# Substitutions in a nanobody against putidaredoxin

The site on putidaredoxin, a bacterial iron-sulfur electron carrier, combines a largely nonpolar helical face with acidic side chains and exposed loop backbone. A binder has to shield the oily surface from water while giving partners to the polar groups it covers. All structures and outcomes here are computational predictions, untested by experiment.

Target sequence: MPSAVFELPDGAELVLDVPDDWSLMEAARRDGLEGIVAECGGGAICGTCHVQVDAAWFGRLDPPGMAEQALLEVVPERCPTSRLSCQVIMTPELDGIRLRVPSAQLEM

Starting nanobody: QVQLVETGGGSVQAGDSLTLSCAASERIDDFTVLGWYRQVPGKEREPVAALVTFLGKPNYADSVEGRFTISRDNAKNTMYLRMSSLKPEDTAVYYCAATRFDRRGRFVDYWGQGTQVTVSS

Folding the sequences together gives this model.
């Protein structure tokens, strides 16, 4: 089972099992991970799954498309390795991917 | 079932302005990001402008920043691209796009069929 390492704002690390073809957000929601909040609920608004990917891993991801880039411009604590965890899909090549959960997410 | 229909394309001269419209079959407030792309034959479709709907915050490609403006009219379910100071390099087929999330949080993109813009010297 592939896994991902989430560093929380307080410095704690959580290792979550992330099945292939799941997003990192889906696994975080399954396990009730603090700081990755709710999806849009079928609405037009989502930006509550922001994560900062570790630099060693960021280059292995497909680049974000224009819609993701536009949303990332408005998230709190944006950094050069920012991604929306709902768009990061687990594969065996990403087993062990590391990321940080920001202390705040976009509020709607 | 979402339909996006572009209008307003045409032939103009360098320095002219042109406004493209994109009418949506659903409320445009129901999409997270509205956008415009363009494609020159033989090249990949490239982003031009995007609008995050709930904040009204636009983003632009470097090549068009300061010249193009994305906007919307929610009452008409229509988004726009106002293009000023047009250059021959802006000649392309322009596509509108709208993005929302599905139940798993994945992007779902909807595209118009495109409208030609031709800018002559």
């Amino acid at each position: 089972m592939p896994s991902a390492v989430f560093e929380l704002p307080d410095g704690a690390e959580l290792v979550l099992d992330v099945p292939d073809d799941w997003s990192l957000m889906e696994a975080a929601r399954r396990d009730g991970l603090e700081g990755i909040v709710a999806e849009c609920g079928g609405g037009a608004i989502c930006g509550t799954c922001h994560v900062q990917v570790d630099a060693a891993w960021f280059g292995r991801l497909d680049p974000p498309g224009m819609a993701e880039q536009a949303l990332l411009e408005v998230v709190p604590e944006r950094c050069p390795t920012s991604r929306l965890s709902c768009q990061v899909i687990m594969t065996p090549e990403l087993d062990g991917i590391r990321l940080r959960v920001p202390s705040a997410q976009l509020e709607m | 079932q979402v339909q996006l229909v572009e209008t307003g394309g045409g032939s103009v001269q360098a320095g002219d302005s042109l406004t493209l419209s994109c009418a949506a079959s659903e409320r445009i407030d129901d999409f997270t990001v509205l956008g415009w792309y363009r494609q020159v034959p033989g090249k990949e479709r490239e982003p031009v402008a995007a609008l995050v709907t709930f904040l009204g915050k636009p983003n632009y490609a470097d090549s068009v920043e300061g010249r193009f403006t994305i906007s919307r009219d929610n009452a008409k379910n229509t988004m726009y691209l106002r293009m000023s100071s047009l250059k021959p390099e802006d000649t392309a087929v322009y596509y509108c796009a709208a993005t929302r999330f599905d139940r798993r949080g994945r992007f779902v993109d909807y595209w118009g069929q495109g409208t030609q813009v031709t800018v002559s010297s």

Numbering runs sequentially along each chain rather than by an antibody scheme. Substitutions are always in the nanobody, and each design is made from and compared with the running best, initially the starting sequence.

## Thr32→Tyr/Thr99→Gln

Thr32 in CDR1 hydrogen-bonds to the backbone of target Ala44 and touches Leu71, while Thr99 in CDR3 meets target Ala67. Predicted affinity is far lower, and the complex cannot be modelled reliably. Both replacements are larger and may overcrowd close contacts.

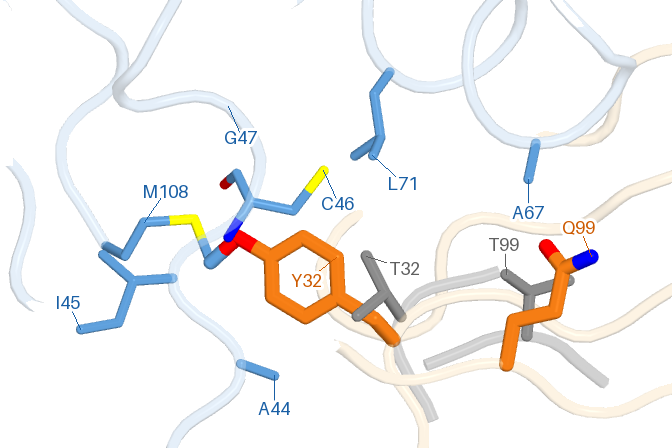
Thr32→Tyr/Thr99→Gln near target Ala44, Ala67 and Leu71, with old side chains gray, new ones orange and target residues blue. Throughout, dashed lines are the polar contacts of just the one model drawn; the text follows the consensus of the predictions, so the two can differ.

## Gly105→Phe/Arg106→Trp

In CDR3, the Gly105 backbone hydrogen-bonds to target Gln87. Arg106 bonds to the target's Asp21 backbone, pairs with Glu26 and touches Ile89. The pair is expected to reduce affinity. Phe105 reaches target Met25, Arg29, Ala44 and Ile45, and Trp106 keeps Ile89, but the polar bonds disappear, as do those of neighboring binder Arg104. The added nonpolar contact apparently cannot replace them.

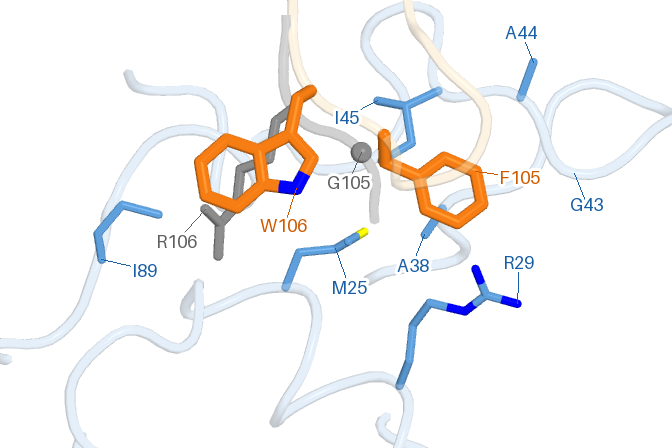
Gly105→Phe/Arg106→Trp with target Met25, Arg29, Ala44, Ile45 and Ile89.

## Val33→Thr/Phe107→Ile

Val33 in CDR1 rests against target Ala67 and Leu71. Phe107 in CDR3 shares those partners and adds Glu68 and Gln87. Predicted binding is sharply reduced, with no dependable arrangement of the chains. Isoleucine may fill the ring's space poorly, though the hydroxyl at 33 could also contribute.

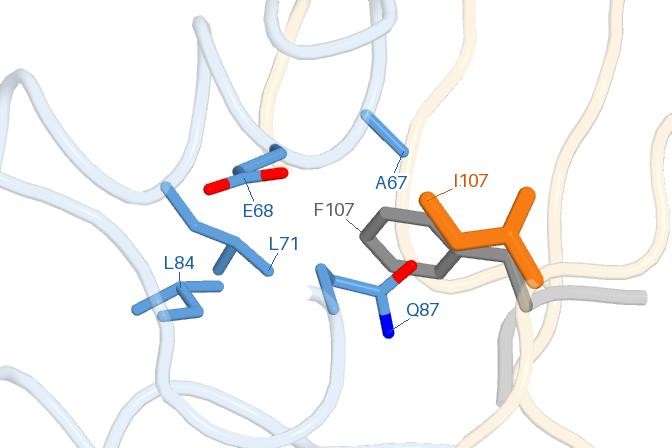
Phe107→Ile beside target Ala67, Glu68, Leu71 and Gln87.

## Phe31→Ile/Val52→Ser

Phe31 in CDR1 only grazes target Ala44, whereas Val52 in CDR2 covers target Ala70 and Leu71. These substitutions are predicted to be very harmful, and the binder's placement becomes uncertain. Serine probably covers the helix poorly, or Phe31 may be needed to shape its loop.

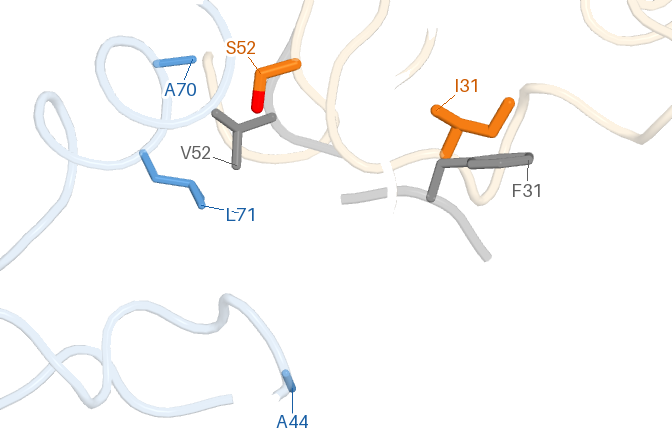
Phe31→Ile/Val52→Ser near target Ala44, Ala70 and Leu71.

## Val33→Leu/Lys57→Trp

Val33 contacts target Ala67 and Leu71, and Lys57 in CDR2 lies along target Val74. Predicted affinity falls steeply, and no trustworthy complex emerges. Both changes favor nonpolar contact in principle, so shape or bulk is the likelier problem.

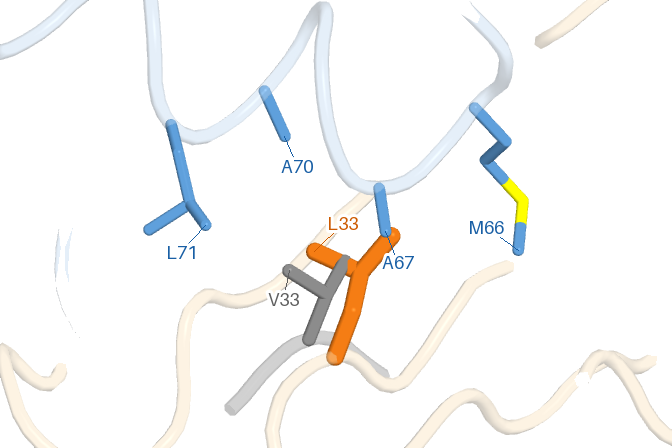
Val33→Leu against target Met66, Ala67, Ala70 and Leu71.

## Asp30→Arg/Asp102→Ser

Asp30 in CDR1 brushes target Ala44, and Asp102 in CDR3 has no stable partner on the target. Predicted binding is reduced. Neither new residue engages the target. Elsewhere, binder Thr32 loses target Leu71, and contact with target Met66 moves from Pro47 and Ala50 to Ala97. These shifts do not clearly explain the result.

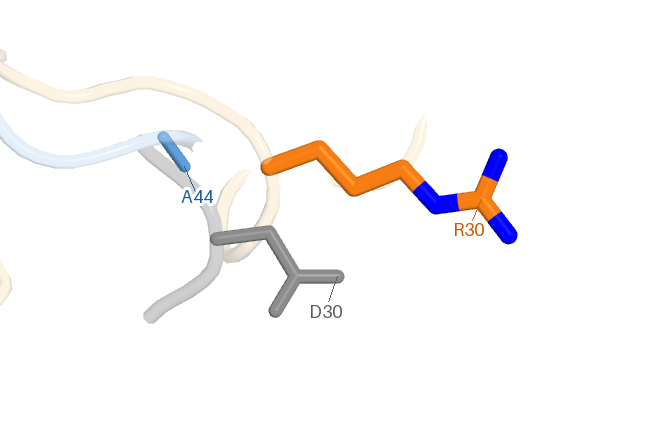
Asp30→Arg near target Ala44.

## Arg106→Lys/Phe107→Tyr

Arg106 engages target Asp21, Glu26 and Ile89, while Phe107 meets target Ala67, Glu68, Leu71 and Gln87. Predicted affinity is lower. The binder shifts, Lys106 holds no lasting contact, and Tyr107 keeps only Gln87. Preserving charge and aromaticity is not enough, perhaps because lysine lacks arginine's broad hydrogen-bonding head or because tyrosine's hydroxyl does not fit.

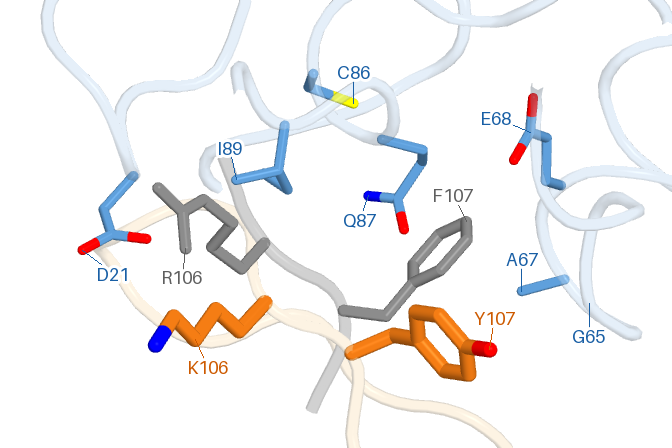
Arg106→Lys/Phe107→Tyr with target Asp21, Ala67, Glu68, Gln87 and Ile89.

## Thr53→Val/Phe101→Lys

Thr53 in CDR2 has no steady contact with the target, and Phe101 in CDR3 leans on target Cys40 and Cys46. The pair is expected to enhance affinity, and this design becomes the running best.

Val53 remains uninvolved, while Lys101 keeps Cys46 and hydrogen-bonds to the Cys40 backbone. Binder Arg106 gains a salt bridge to target Asp21, Phe107 reaches Cys46 and Val33 reaches Ala70, although Pro47 and Ala50 leave Met66. A slimmer side chain at 101 may let CDR3 settle more closely, but Val53 could help indirectly.

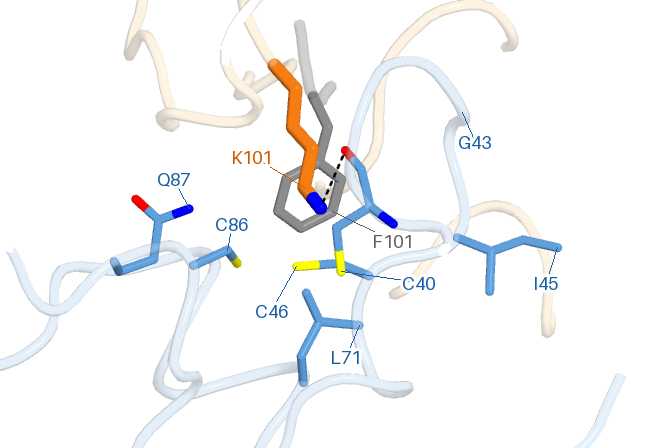
Phe101→Lys beside target Cys40, Ile45 and Cys46.

## Lys57→Arg/Arg103→Phe

Lys57 touches target Val74, while Arg103 in CDR3 has no regular target partner. The substitutions are predicted to be harmless but bring no gain, so neither is kept. Arg57 still meets Val74, plausibly through a similar hydrocarbon stem, and Phe103 finds no partner.

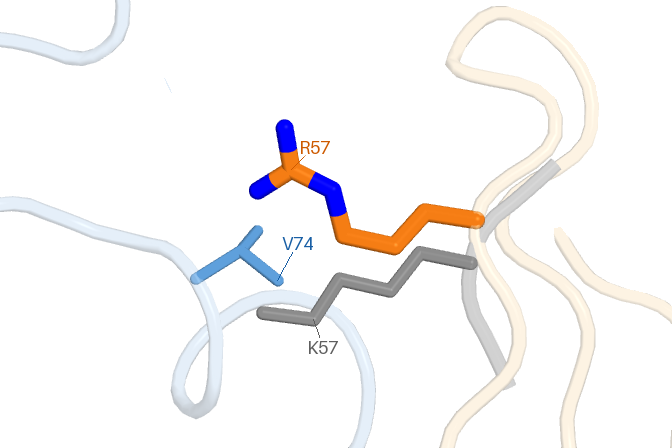
Lys57→Arg next to target Val74.

## Val33→Ser/Arg106→His

Val33 now spans target Ala67, Ala70 and Leu71. Arg106 forms salt bridges with target Asp21 and Glu26 and touches Ile89. Predicted binding is greatly reduced. Ser33 retains only Ala67, and His106 only Ile89. Serine likely leaves the helix underfilled, while histidine, shorter and mostly neutral, seems unable to serve the acidic patch.

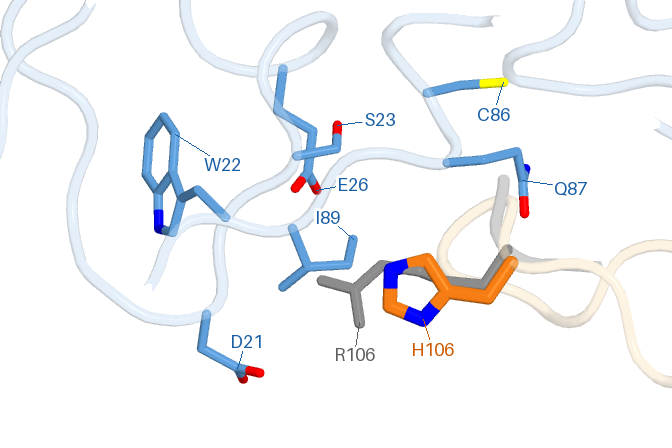
Arg106→His with target Asp21, Glu26 and Ile89.

## Val33→Pro/Arg104→Pro

Val33 sits against the target helix, and Arg104 in CDR3 pairs with target Asp21 and Glu26 and bonds to the Asp21 backbone. The combination is expected to reduce affinity severely, and the model finds no convincing fit. Proline restricts the backbone at both positions and removes the charge at 104, any of which could be responsible.

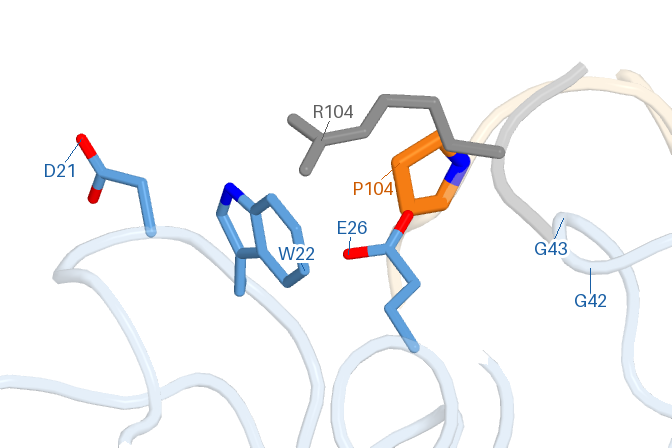
Arg104→Pro near target Asp21, Trp22 and Glu26.

## Arg103→Phe/Phe107→Arg

Arg103 makes no lasting target contact. Phe107 nestles among target Cys46, Ala67, Glu68, Leu71, Leu84 and Gln87, with a backbone hydrogen bond to Gln87. Predicted affinity is much lower, and the interface is left unresolved. Since Phe103 is tolerated alongside Arg57, the likely cause is Arg107, which brings a charge into largely nonpolar surroundings.

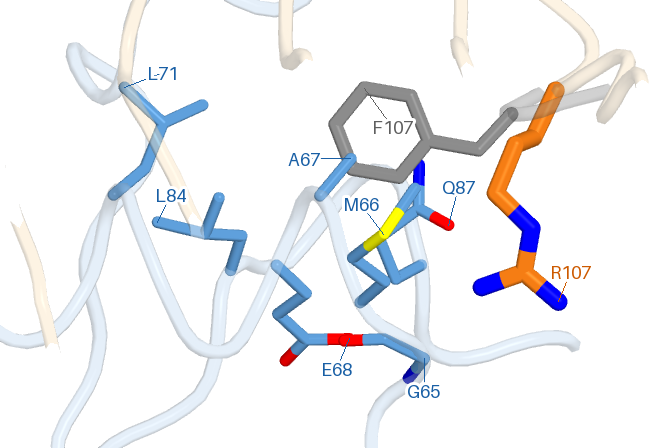
Phe107→Arg among target Ala67, Glu68, Leu71, Leu84 and Gln87.

## Gly105→Ser/Phe107→Trp

Gly105 and Phe107 both bond to target Gln87 through their backbones, and the Phe107 ring lies against Cys46, Ala67 and Leu71. The changes are predicted to be strongly harmful, leaving no credible binding arrangement. Tryptophan may be too large, or the loop may need a conformation that glycine adopts more easily.

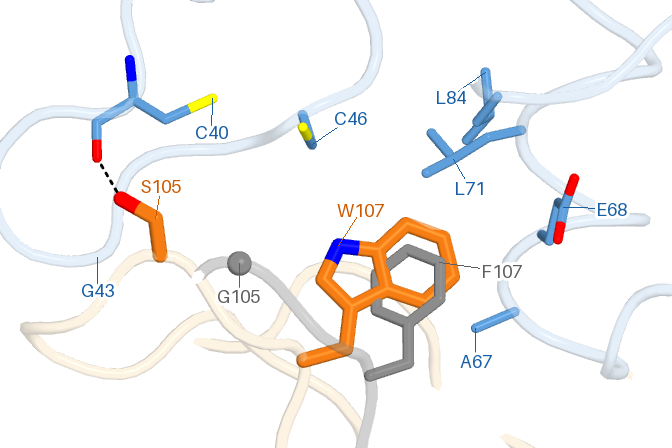
Gly105→Ser/Phe107→Trp near target Cys40, Cys46, Ala67 and Leu71.

## Thr99→Ile/Arg103→His

Thr99 contacts target Ala67, while Arg103 has no steady partner. Predicted binding is reduced. Ile99 still meets Ala67 and His103 stays free, but binder Val33 loses target Leu71, Phe54 loses Ile45, and Lys101 trades Cys46 for Ile45. Extra bulk at 99 may nudge these neighbors out of place.

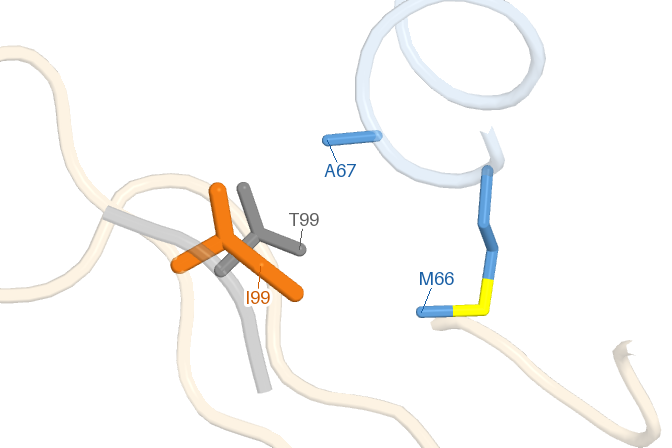
Thr99→Ile beside target Met66 and Ala67.

## Thr99→Ser/Lys101→Leu

Thr99 touches target Ala67, and Lys101 contacts target Cys46 and bonds to the Cys40 backbone. Predicted affinity is higher, making this the new running best.

Ser99 only skims target Met66 and Ala67. Leu101 keeps Cys46 without the hydrogen bond, so that bond appears dispensable. Binder Val33 gains Met66, while Phe107 loses Leu84. A smaller residue at 99 may ease crowding, and leucine may suit the cysteine surface, but their contributions cannot be separated.

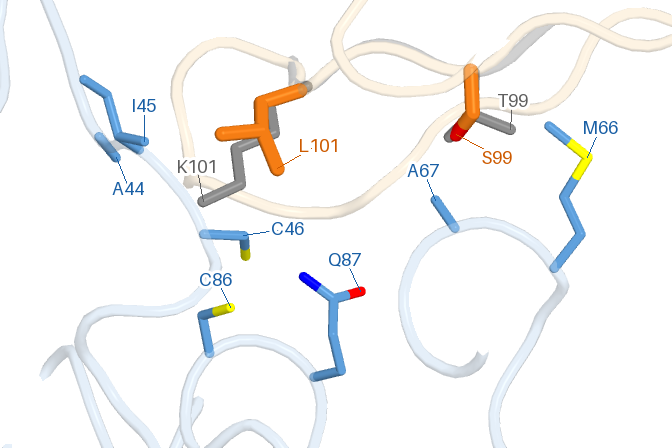
Thr99→Ser/Lys101→Leu with target Cys46, Met66 and Ala67.

## Val33→Thr/Ser99→Gly

Val33 covers target Met66, Ala67 and Ala70, and Ser99 lightly touches the first two. Predicted binding is essentially unchanged, and the running best stands. Thr33 keeps Ala67 and Ala70, and Gly99 remains marginal. Binder Asp109 gains hydrogen bonds to the target backbone at Met66 and Ala67, while Lys57 loses Val74.

Threonine's valine-like shape seems acceptable here. This points to Ile107 as the problem in Val33→Thr/Phe107→Ile, although the surrounding sequence differs.

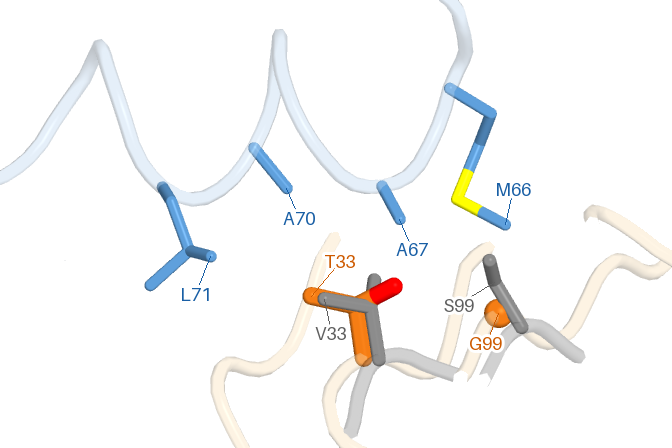
Val33→Thr/Ser99→Gly against target Met66, Ala67, Ala70 and Leu71.

## The resulting design

The best design overall carries Thr53→Val/Thr99→Ser/Phe101→Leu. Its predicted binding is greatly improved over the start, and its interface is modelled with confidence.

Final nanobody: QVQLVETGGGSVQAGDSLTLSCAASERIDDFTVLGWYRQVPGKEREPVAALVVFLGKPNYADSVEGRFTISRDNAKNTMYLRMSSLKPEDTAVYYCAASRLDRRGRFVDYWGQGTQVTVSS

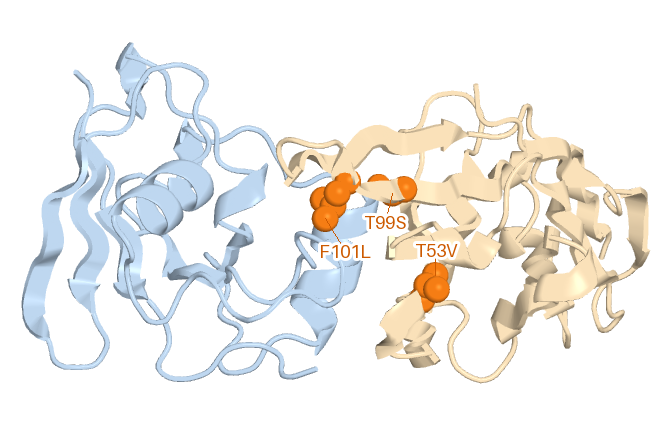
The whole final complex, with the target pale blue, the binder pale orange and side chains that differ from the start as orange spheres.

## What this target wants from a binder

The predictions favor closely fitted nonpolar side chains over the target helix from Met66 to Val74. Binder Val33, Val52 and Phe107 form the center, with valine-like shape preferred at 33 and phenylalanine at 107. Tyr37, Ala97, Phe54 and Leu55 extend the contact but are never varied, and lysine or arginine serves at 57.

At the acidic patch of target Asp21 and Glu26, the predictions favor arginines at binder 104 and 106, with Gly105 between them bonding to target Gln87. They also favor a small residue at 99 and leucine at 101, against target Cys46.

Changes to avoid include added bulk at 32 or 99, replacement of Phe107 or either anchoring arginine, and serine at 33 or 52. Because every design changes two positions, these preferences remain inferences, firmest where several variants agree.